# Editing an antibody against a Bacillus AbrB/MazE/SpoVT family protein

The target was an AbrB/MazE/SpoVT family DNA-binding domain-containing protein from Bacillus.

Target sequence: MTIIKKIDKNGQITIPKDMLRELNFKDGLFVSVYRRQHLIIIEQKVNDAVSQCVLRNGRVSVPVELRYLLKIDNFTRLEVNVCLSTQKVFIKPLLQ

Starting antibody Fv, each chain numbered sequentially: VH: EVQLQQSGAELVRPGALVKLSCKASGFTFTDYSIHWVKQRPEQGLELIGWIIPGNGRTIYDPKFQDKASITADTSSNTAYLQLSSLTSEDTAVYYCARDKDIELGYWGQGTTLTVSS VL: DIKMTQSPSSMSASLGESVTITCKASRDIAKILSWYQQKPWKSPKTLIYYASYLNDGVPSRFSGSGSGQDYSLTISSLESDDTATYYCLQGVGKPATFGSGTKLELK

Here is the predicted structure of the unmutated complex.
Amino acid sequence: MTIIKKIDKNGQITIPKDMLRELNFKDGLFVSVYRRQHLIIIEQKVNDAVSQCVLRNGRVSVPVELRYLLKIDNFTRLEVNVCLSTQKVFIKPLLQ
Amino acid sequence: EVQLQQSGAELVRPGALVKLSCKASGFTFTDYSIHWVKQRPEQGLELIGWIIPGNGRTIYDPKFQDKASITADTSSNTAYLQLSSLTSEDTAVYYCARDKDIELGYWGQGTTLTVSS
Amino acid sequence: DIKMTQSPSSMSASLGESVTITCKASRDIAKILSWYQQKPWKSPKTLIYYASYLNDGVPSRFSGSGSGQDYSLTISSLESDDTATYYCLQGVGKPATFGSGTKLELK
């Protein structure tokens, strides 16, 4: 299910509750937020919190580096999807 | 280098039980999902299910839920597929695969299982 | 369960031609779809992820497109090395499911 979101004033994106439930992602979870080409990928970290982001109140901070590389500002529409077989959230900035 | 080394070919009788293995190297075993895929002769690919070794969570395709049991041993970096009550329909090549973001990016060489009377 | 209807089941084509393989999902899979190439006696290999992104090392004559329920893989300027079976995989459902496969042979 594709959902359109934007970055808030604090650089955070809200992940839909239905997606979090399907992934069994709980509040306080440490996540890795990284880039593959033009996608931002969010995944649960089990062993390590190298680039620490925390899922809190359904929100995850998108690192400044990624926002710069992908030219994301507060007006950029972001396509949010989940891959259940790999347990990852995918965010694609939509072209303006 | 990511590698998935699967156990050797098996020839078994109907009604038997078999346990196939997939030994991982070149990555942190607990950080990724391991998937099992069935391919019958001259047929397509079917996902059996997957496990996240780091927390033990498993998901199965309902059609395999009473046939297959997926486990992992984090001390040996090995995932297992156990198949029970074998019939000729279980004759297939079985692959293990590790996720790479959205796709199954790394595959083992496959294990041939033959169920013969 | 999400059914993937892949077509055609097989095809023959000549060197240098362009071919298109399609996968239709029984519901919206939101571009959570990958394409694989499998050569005889070999493990599958990723070509395309997220419907349209080319995997590292894959020639640019492969391309993917689609959204919603309808997806396609196009192979332009066919080479003999492209003889293989091609599969799509959706990652949205519980479980993930493969398309039935398309066997491509060059004349």

All structures and binding outcomes here were predicted from computed models, not measured.

## The light-chain loops and heavy position 57

The first trial changed heavy arginine 57 to tyrosine, light alanine 30 to glutamine, light isoleucine 32 to valine and light valine 92 to leucine. On the target, Arg57 had hydrogen-bonded to the Leu23 backbone, Ala30 had met Thr2 and Asn81, Ile32 had covered Asn81 through Cys83, and Val92 had grazed Val82 and Leu84.

Predicted affinity increased, and this became the current lead. Light Gln30 rested on target Met1 and light Val32 on target Cys83 and Phe90, while the other two barely reached the target. The hydrophobic packing may have helped, but no edit could be credited separately.

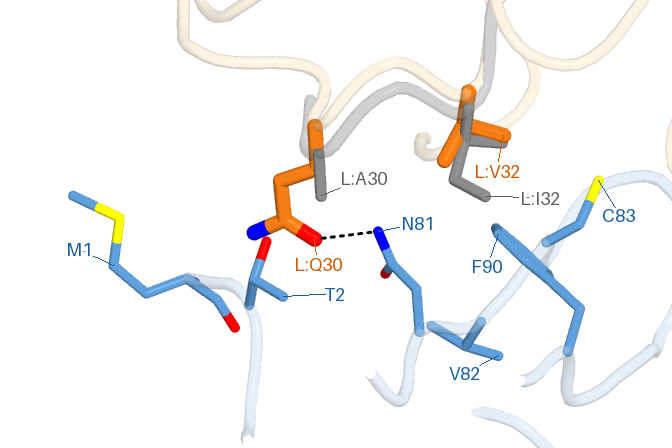
Light isoleucine 32 to valine and alanine 30 to glutamine, with old side chains gray, new ones orange and target residues, including Met1, Asn81, Cys83 and Phe90, blue. The close-ups each come from a single predicted structure, whose polar contacts are dashed; the text counts only contacts that most of the models share.

The second trial changed light lysine 31 to arginine in CDR-L1, where the lysine sat near the like charge of target Lys92. Predicted affinity rose, and the edit was kept. Arg31 made no steady contact, so the benefit may have come from easing that repulsion.

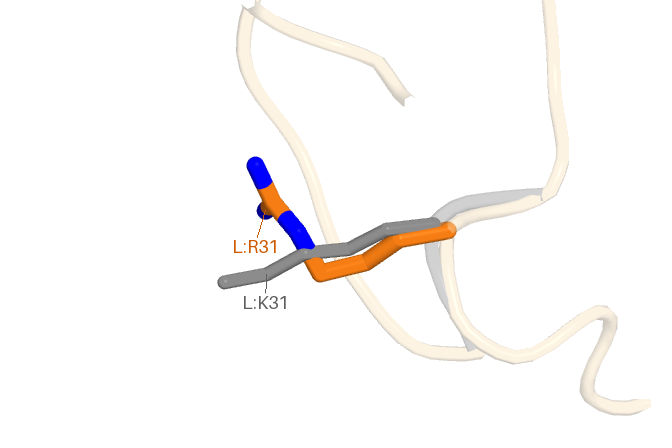
Light lysine 31 to arginine, with no target residue close enough to draw.

Light glycine 93 to serine came next, at a CDR-L3 position that only brushed target Leu84 and Ser85. The edit was predicted to stabilize the complex and joined the current lead. Ser93 formed a backbone-to-backbone hydrogen bond with target Ser85. Being less flexible than glycine, serine may have steadied the loop for this pairing.

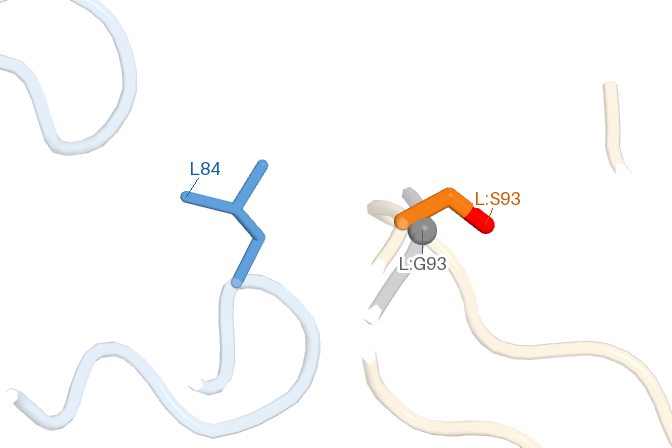
Light glycine 93 to serine, beside target Leu84.

## The heavy-chain loops and their light-chain neighbors

The fourth trial combined heavy isoleucine 102 to leucine with light tyrosine 50 to arginine, leucine 92 to tyrosine and alanine 96 to glutamate. On the target, Ile102 had packed against Cys83 and Phe90, and Tyr50 against Leu39 and Phe90 while hydrogen-bonding to Glu79. Light Leu92 and Ala96 had made only glancing contacts.

Predicted affinity fell sharply, and the variant was discarded. It could not be placed reliably on the target. Disturbing two partners of target Phe90 was a plausible cause, though the edits were not separated.

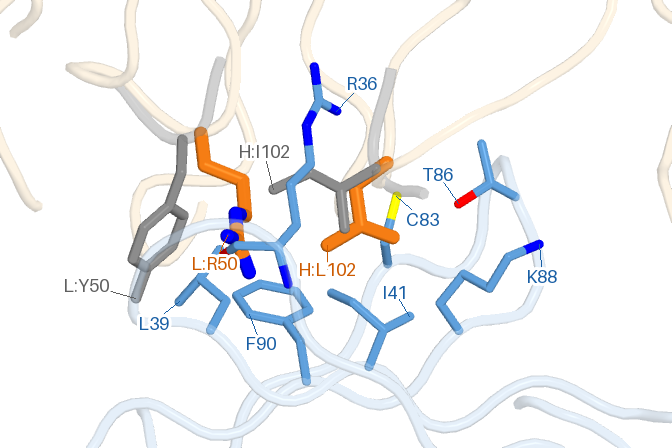
Light tyrosine 50 to arginine and heavy isoleucine 102 to leucine, laid onto the earlier pose near target Leu39, Cys83 and Phe90.

The fifth trial changed heavy aspartate 99 to proline in CDR-H3. The aspartate had touched target Thr86 and formed a salt bridge with target Lys88, despite lying near the target's acidic Glu43. A large decrease in predicted affinity ruled the edit out. Proline still touched Thr86 but could not pair with Lys88, which suggested that the charge mattered, although proline may also have strained the loop.

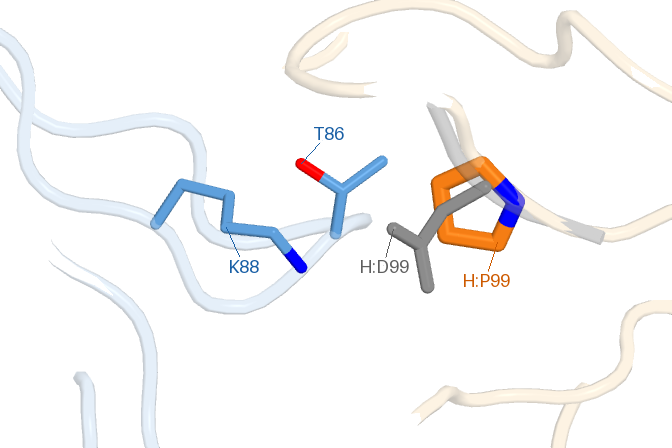
Heavy aspartate 99 to proline, near target Thr86 and Lys88.

Heavy isoleucine 52 to asparagine altered a CDR-H2 residue in faint contact with target Gln44, Val46 and Gln87. It was predicted to destabilize the complex greatly and was dropped. Asn52 only skimmed Gln44, and heavy Asp31 lost its hydrogen bond to the target's Val46 backbone. The isoleucine may have supported neighboring loops, since its own contacts hardly explained such a loss.

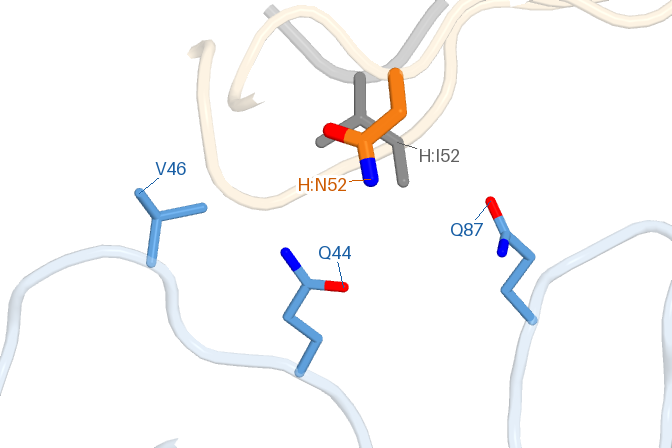
Heavy isoleucine 52 to asparagine, near target Gln44, Val46 and Gln87.

In the seventh trial, heavy glutamate 103 to proline replaced a CDR-H3 residue that formed a salt bridge with target Arg36. Predicted affinity dropped steeply, so the glutamate stayed. No dependable binding arrangement emerged, perhaps because proline both removed the charge and constrained the backbone.

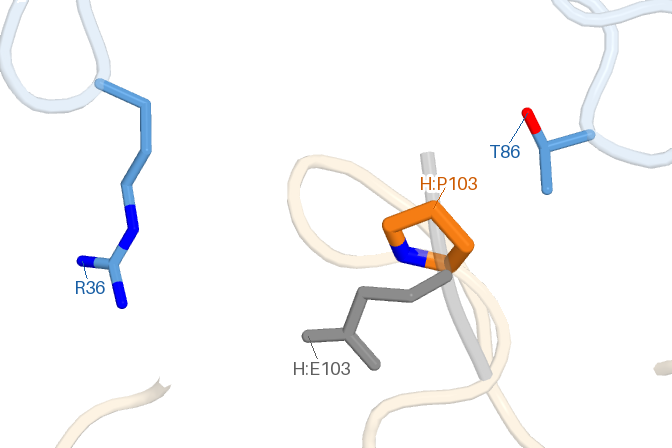
Heavy glutamate 103 to proline, with target Arg36 and Thr86.

The eighth trial changed heavy tyrosine 57 to asparagine, where the ring had just reached target Gln87. Predicted affinity decreased, and the current lead stood. Asn57 grazed target Asn24 instead, an exchange of marginal contacts that left the result unexplained.

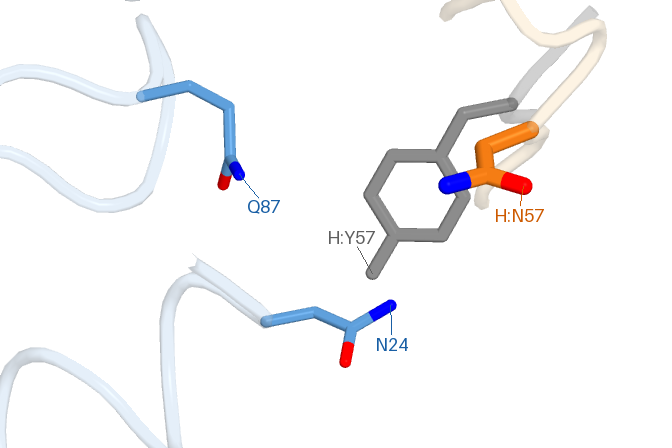
Heavy tyrosine 57 to asparagine, with target Asn24 and Gln87.

## CDR-L3 and the surrounding contacts

Light proline 95 to leucine concerned a residue with no steady target contact. With this edit predicted affinity rose, and it was carried forward. Leu95 made no lasting contact either, but heavy His35 hydrogen-bonded to the target's Ser85 backbone, heavy Trp50 packed on that serine, and heavy Glu103 settled against target Arg36. Removing the rigid proline may have let the neighboring loops fit more closely.

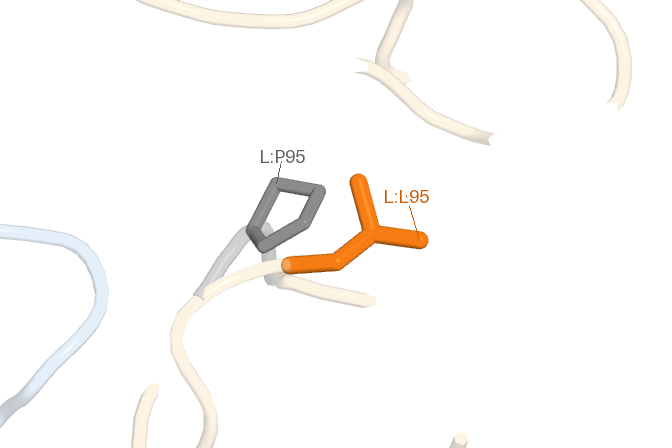
Light proline 95 to leucine, with no target residue within drawing range.

The tenth trial joined heavy isoleucine 52 to asparagine and aspartate 99 to threonine with light glutamine 30 to asparagine and glycine 91 to leucine. Heavy Ile52 had made its faint contacts and heavy Asp99 its salt bridge. Light Gln30 had engaged target Met1, Thr2 and Asn81, and light Gly91 had paired with the target backbone at Leu84 and Ser85.

The set was predicted to destabilize the complex severely and was rejected. Thr99 lacked the salt bridge, Asn30 no longer reached Met1, and Leu91 lost the Leu84 bond. Asn52 had already been costly alone, so the others' shares were unclear.

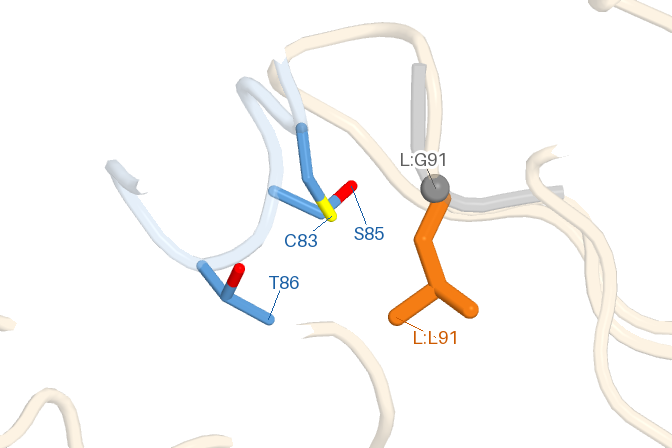
Light glycine 91 to leucine, near target Cys83, Ser85 and Thr86.

The eleventh trial paired heavy aspartate 99 to glycine with light tyrosine 49 to arginine, glycine 91 to aspartate and serine 93 to glutamate. On the target, Asp99 had held Lys88, the framework residue Tyr49 had packed and hydrogen-bonded against Arg36 and Gln37, and Gly91 and Ser93 had bonded to the Ser85 backbone.

Predicted affinity plunged, leaving the current lead in place. The variant had no trustworthy modelled position. Removing a salt bridge and putting a positive charge beside target Arg36 could both have contributed.

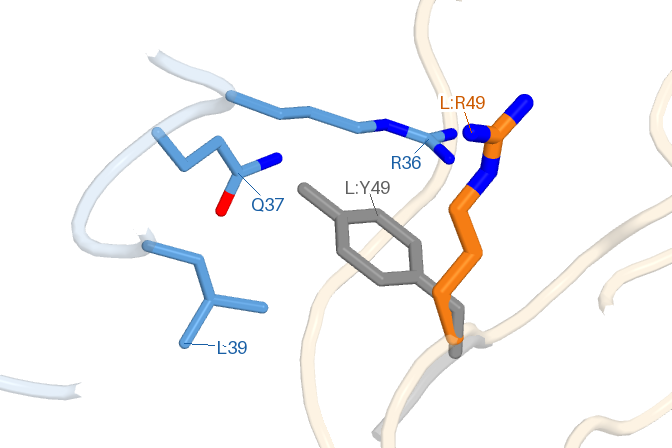
Light tyrosine 49 to arginine, laid onto the earlier pose beside target Arg36, Gln37 and Leu39.

Light glycine 91 to glutamine was then tried alone, where the glycine paired with the backbone of target Leu84 and Ser85. Predicted affinity held about level, and the edit was not adopted. Gln91 kept that pairing and added packing and a side-chain hydrogen bond to Ser85, so the site apparently had room for a side chain.

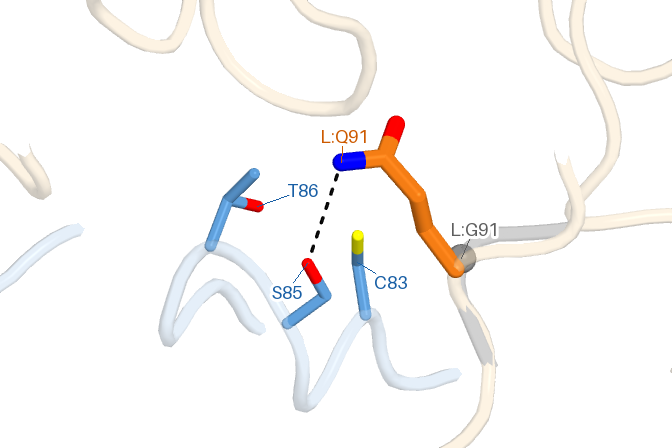
Light glycine 91 to glutamine, near target Cys83, Ser85 and Thr86.

The thirteenth trial changed the same backbone-paired residue, light glycine 91, to tyrosine. Predicted affinity fell a long way, and glycine remained. Tyr91 packed on target Cys83 and retained a hydrogen bond to target Ser85, but the backbone-to-backbone pairing disappeared. The bulky ring probably forced the backbones out of alignment.

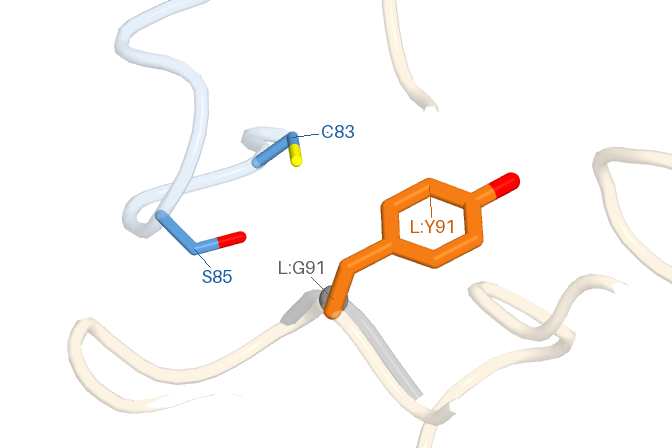
Light glycine 91 to tyrosine, beside target Cys83 and Ser85.

## Across the light and heavy faces

Light valine 32 to asparagine altered the CDR-L1 residue lying against target Cys83 and Phe90. A decrease in predicted affinity followed, and valine was retained. Asn32 still touched Phe90 and hydrogen-bonded to the target's Val82 backbone, but lost Cys83. A polar amide likely suited this hydrophobic patch less well.

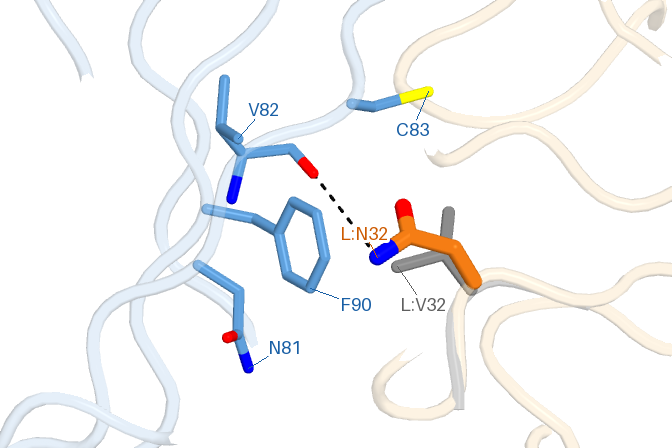
Light valine 32 to asparagine, with target Val82, Cys83 and Phe90.

The fifteenth trial changed heavy tyrosine 57, marginally in touch with target Gln87, to aspartate. Predicted affinity was essentially unchanged, so the current lead stayed. Asp57 made no steady contact, while light Arg31 gained a salt bridge to target Glu79 and heavy Trp50 left target Ser85. The ring thus seemed dispensable, and why asparagine had fared worse remained unclear.

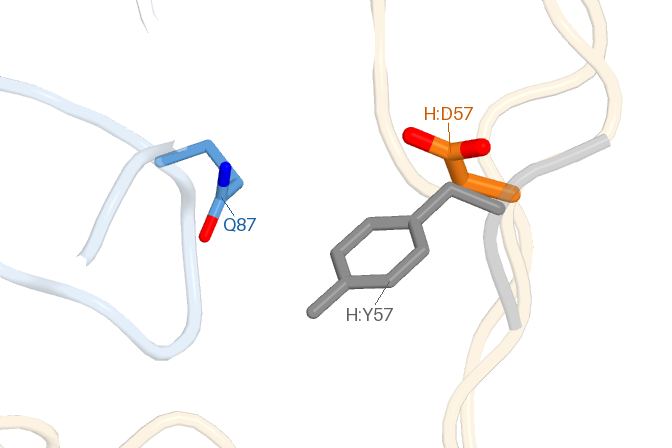
Heavy tyrosine 57 to aspartate, near target Gln87.

The sixteenth trial combined heavy tryptophan 50 to tyrosine with light glutamine 30 to arginine, leucine 92 to methionine and serine 93 to arginine. On the target, Trp50 had covered Ser85 and Gln87, Gln30 had engaged Met1, Thr2 and Asn81, and Leu92 and Ser93 had paired with the Leu84 and Ser85 backbone.

Predicted affinity decreased greatly, and none was kept. The backbone pairing survived, but heavy Tyr50 missed Gln87 and light Arg30 lacked the hydrogen bond to Met1. Heavy His35 and light Lys94 also lost hydrogen bonds, so several losses may have added up.

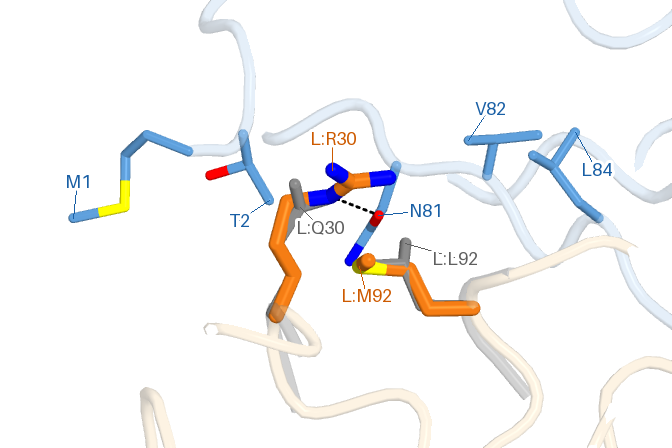
Light glutamine 30 to arginine and leucine 92 to methionine, near target Met1, Thr2, Asn81 and Leu84.

Light glycine 91 to arginine returned to the residue paired with target Leu84 and Ser85. It was predicted to destabilize the complex strongly and was set aside. Arg91 packed on target Cys83 and hydrogen-bonded to Ser85, but the backbone pairing vanished, and heavy Asp31 lost target Lys45 and Val46. Like tyrosine, arginine appeared too large to preserve the alignment.

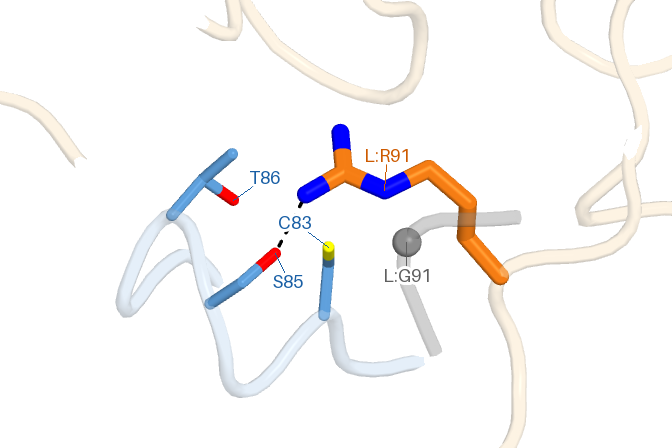
Light glycine 91 to arginine, near target Cys83, Ser85 and Thr86.

## The interface as a whole

The best design came from the ninth trial, with predicted affinity far above the start and a confidently modelled interface. It carried heavy Tyr57 and light Gln30, Arg31, Val32, Leu92, Ser93 and Leu95.

Final sequence: VH: EVQLQQSGAELVRPGALVKLSCKASGFTFTDYSIHWVKQRPEQGLELIGWIIPGNGYTIYDPKFQDKASITADTSSNTAYLQLSSLTSEDTAVYYCARDKDIELGYWGQGTTLTVSS VL: DIKMTQSPSSMSASLGESVTITCKASRDIQRVLSWYQQKPWKSPKTLIYYASYLNDGVPSRFSGSGSGQDYSLTISSLESDDTATYYCLQGLSKLATFGSGTKLELK

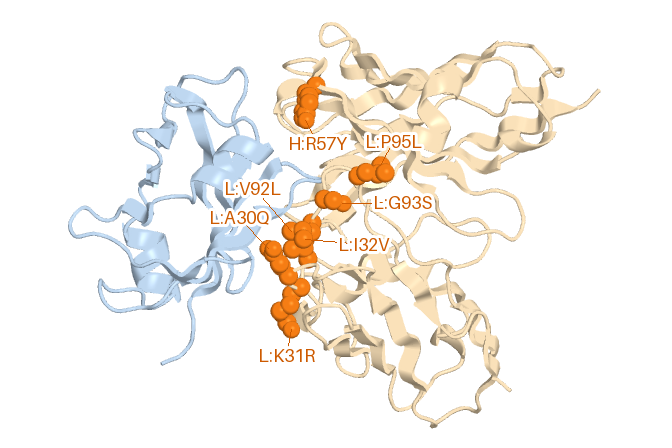
The final complex, with the target pale blue, the antibody pale orange and changed side chains as orange spheres.

The predictions favored a binder whose light residues 91 to 93 paired with the backbone of target Leu84 and Ser85, with glycine or glutamine at 91, serine at 93 and leucine rather than proline at 95. Target Cys83 and Phe90 suited hydrophobic partners such as light Val32 and heavy Ile102, with light Tyr50 also covering Phe90.

Acidic side chains at heavy 99 and 103 complemented target Lys88 and Arg36. Heavy Asp101 and light Tyr49 also engaged Arg36, while heavy Trp50 and light Gln30 covered target Ser85 and Asn81 respectively, though none of these four was tested alone.

The predictions disfavored proline at heavy 99 or 103, tyrosine or arginine at light 91, and asparagine at light 32 or heavy 52 or 57. Extra side-chain contacts did not appear to repay broken backbone pairing or lost hydrophobic packing.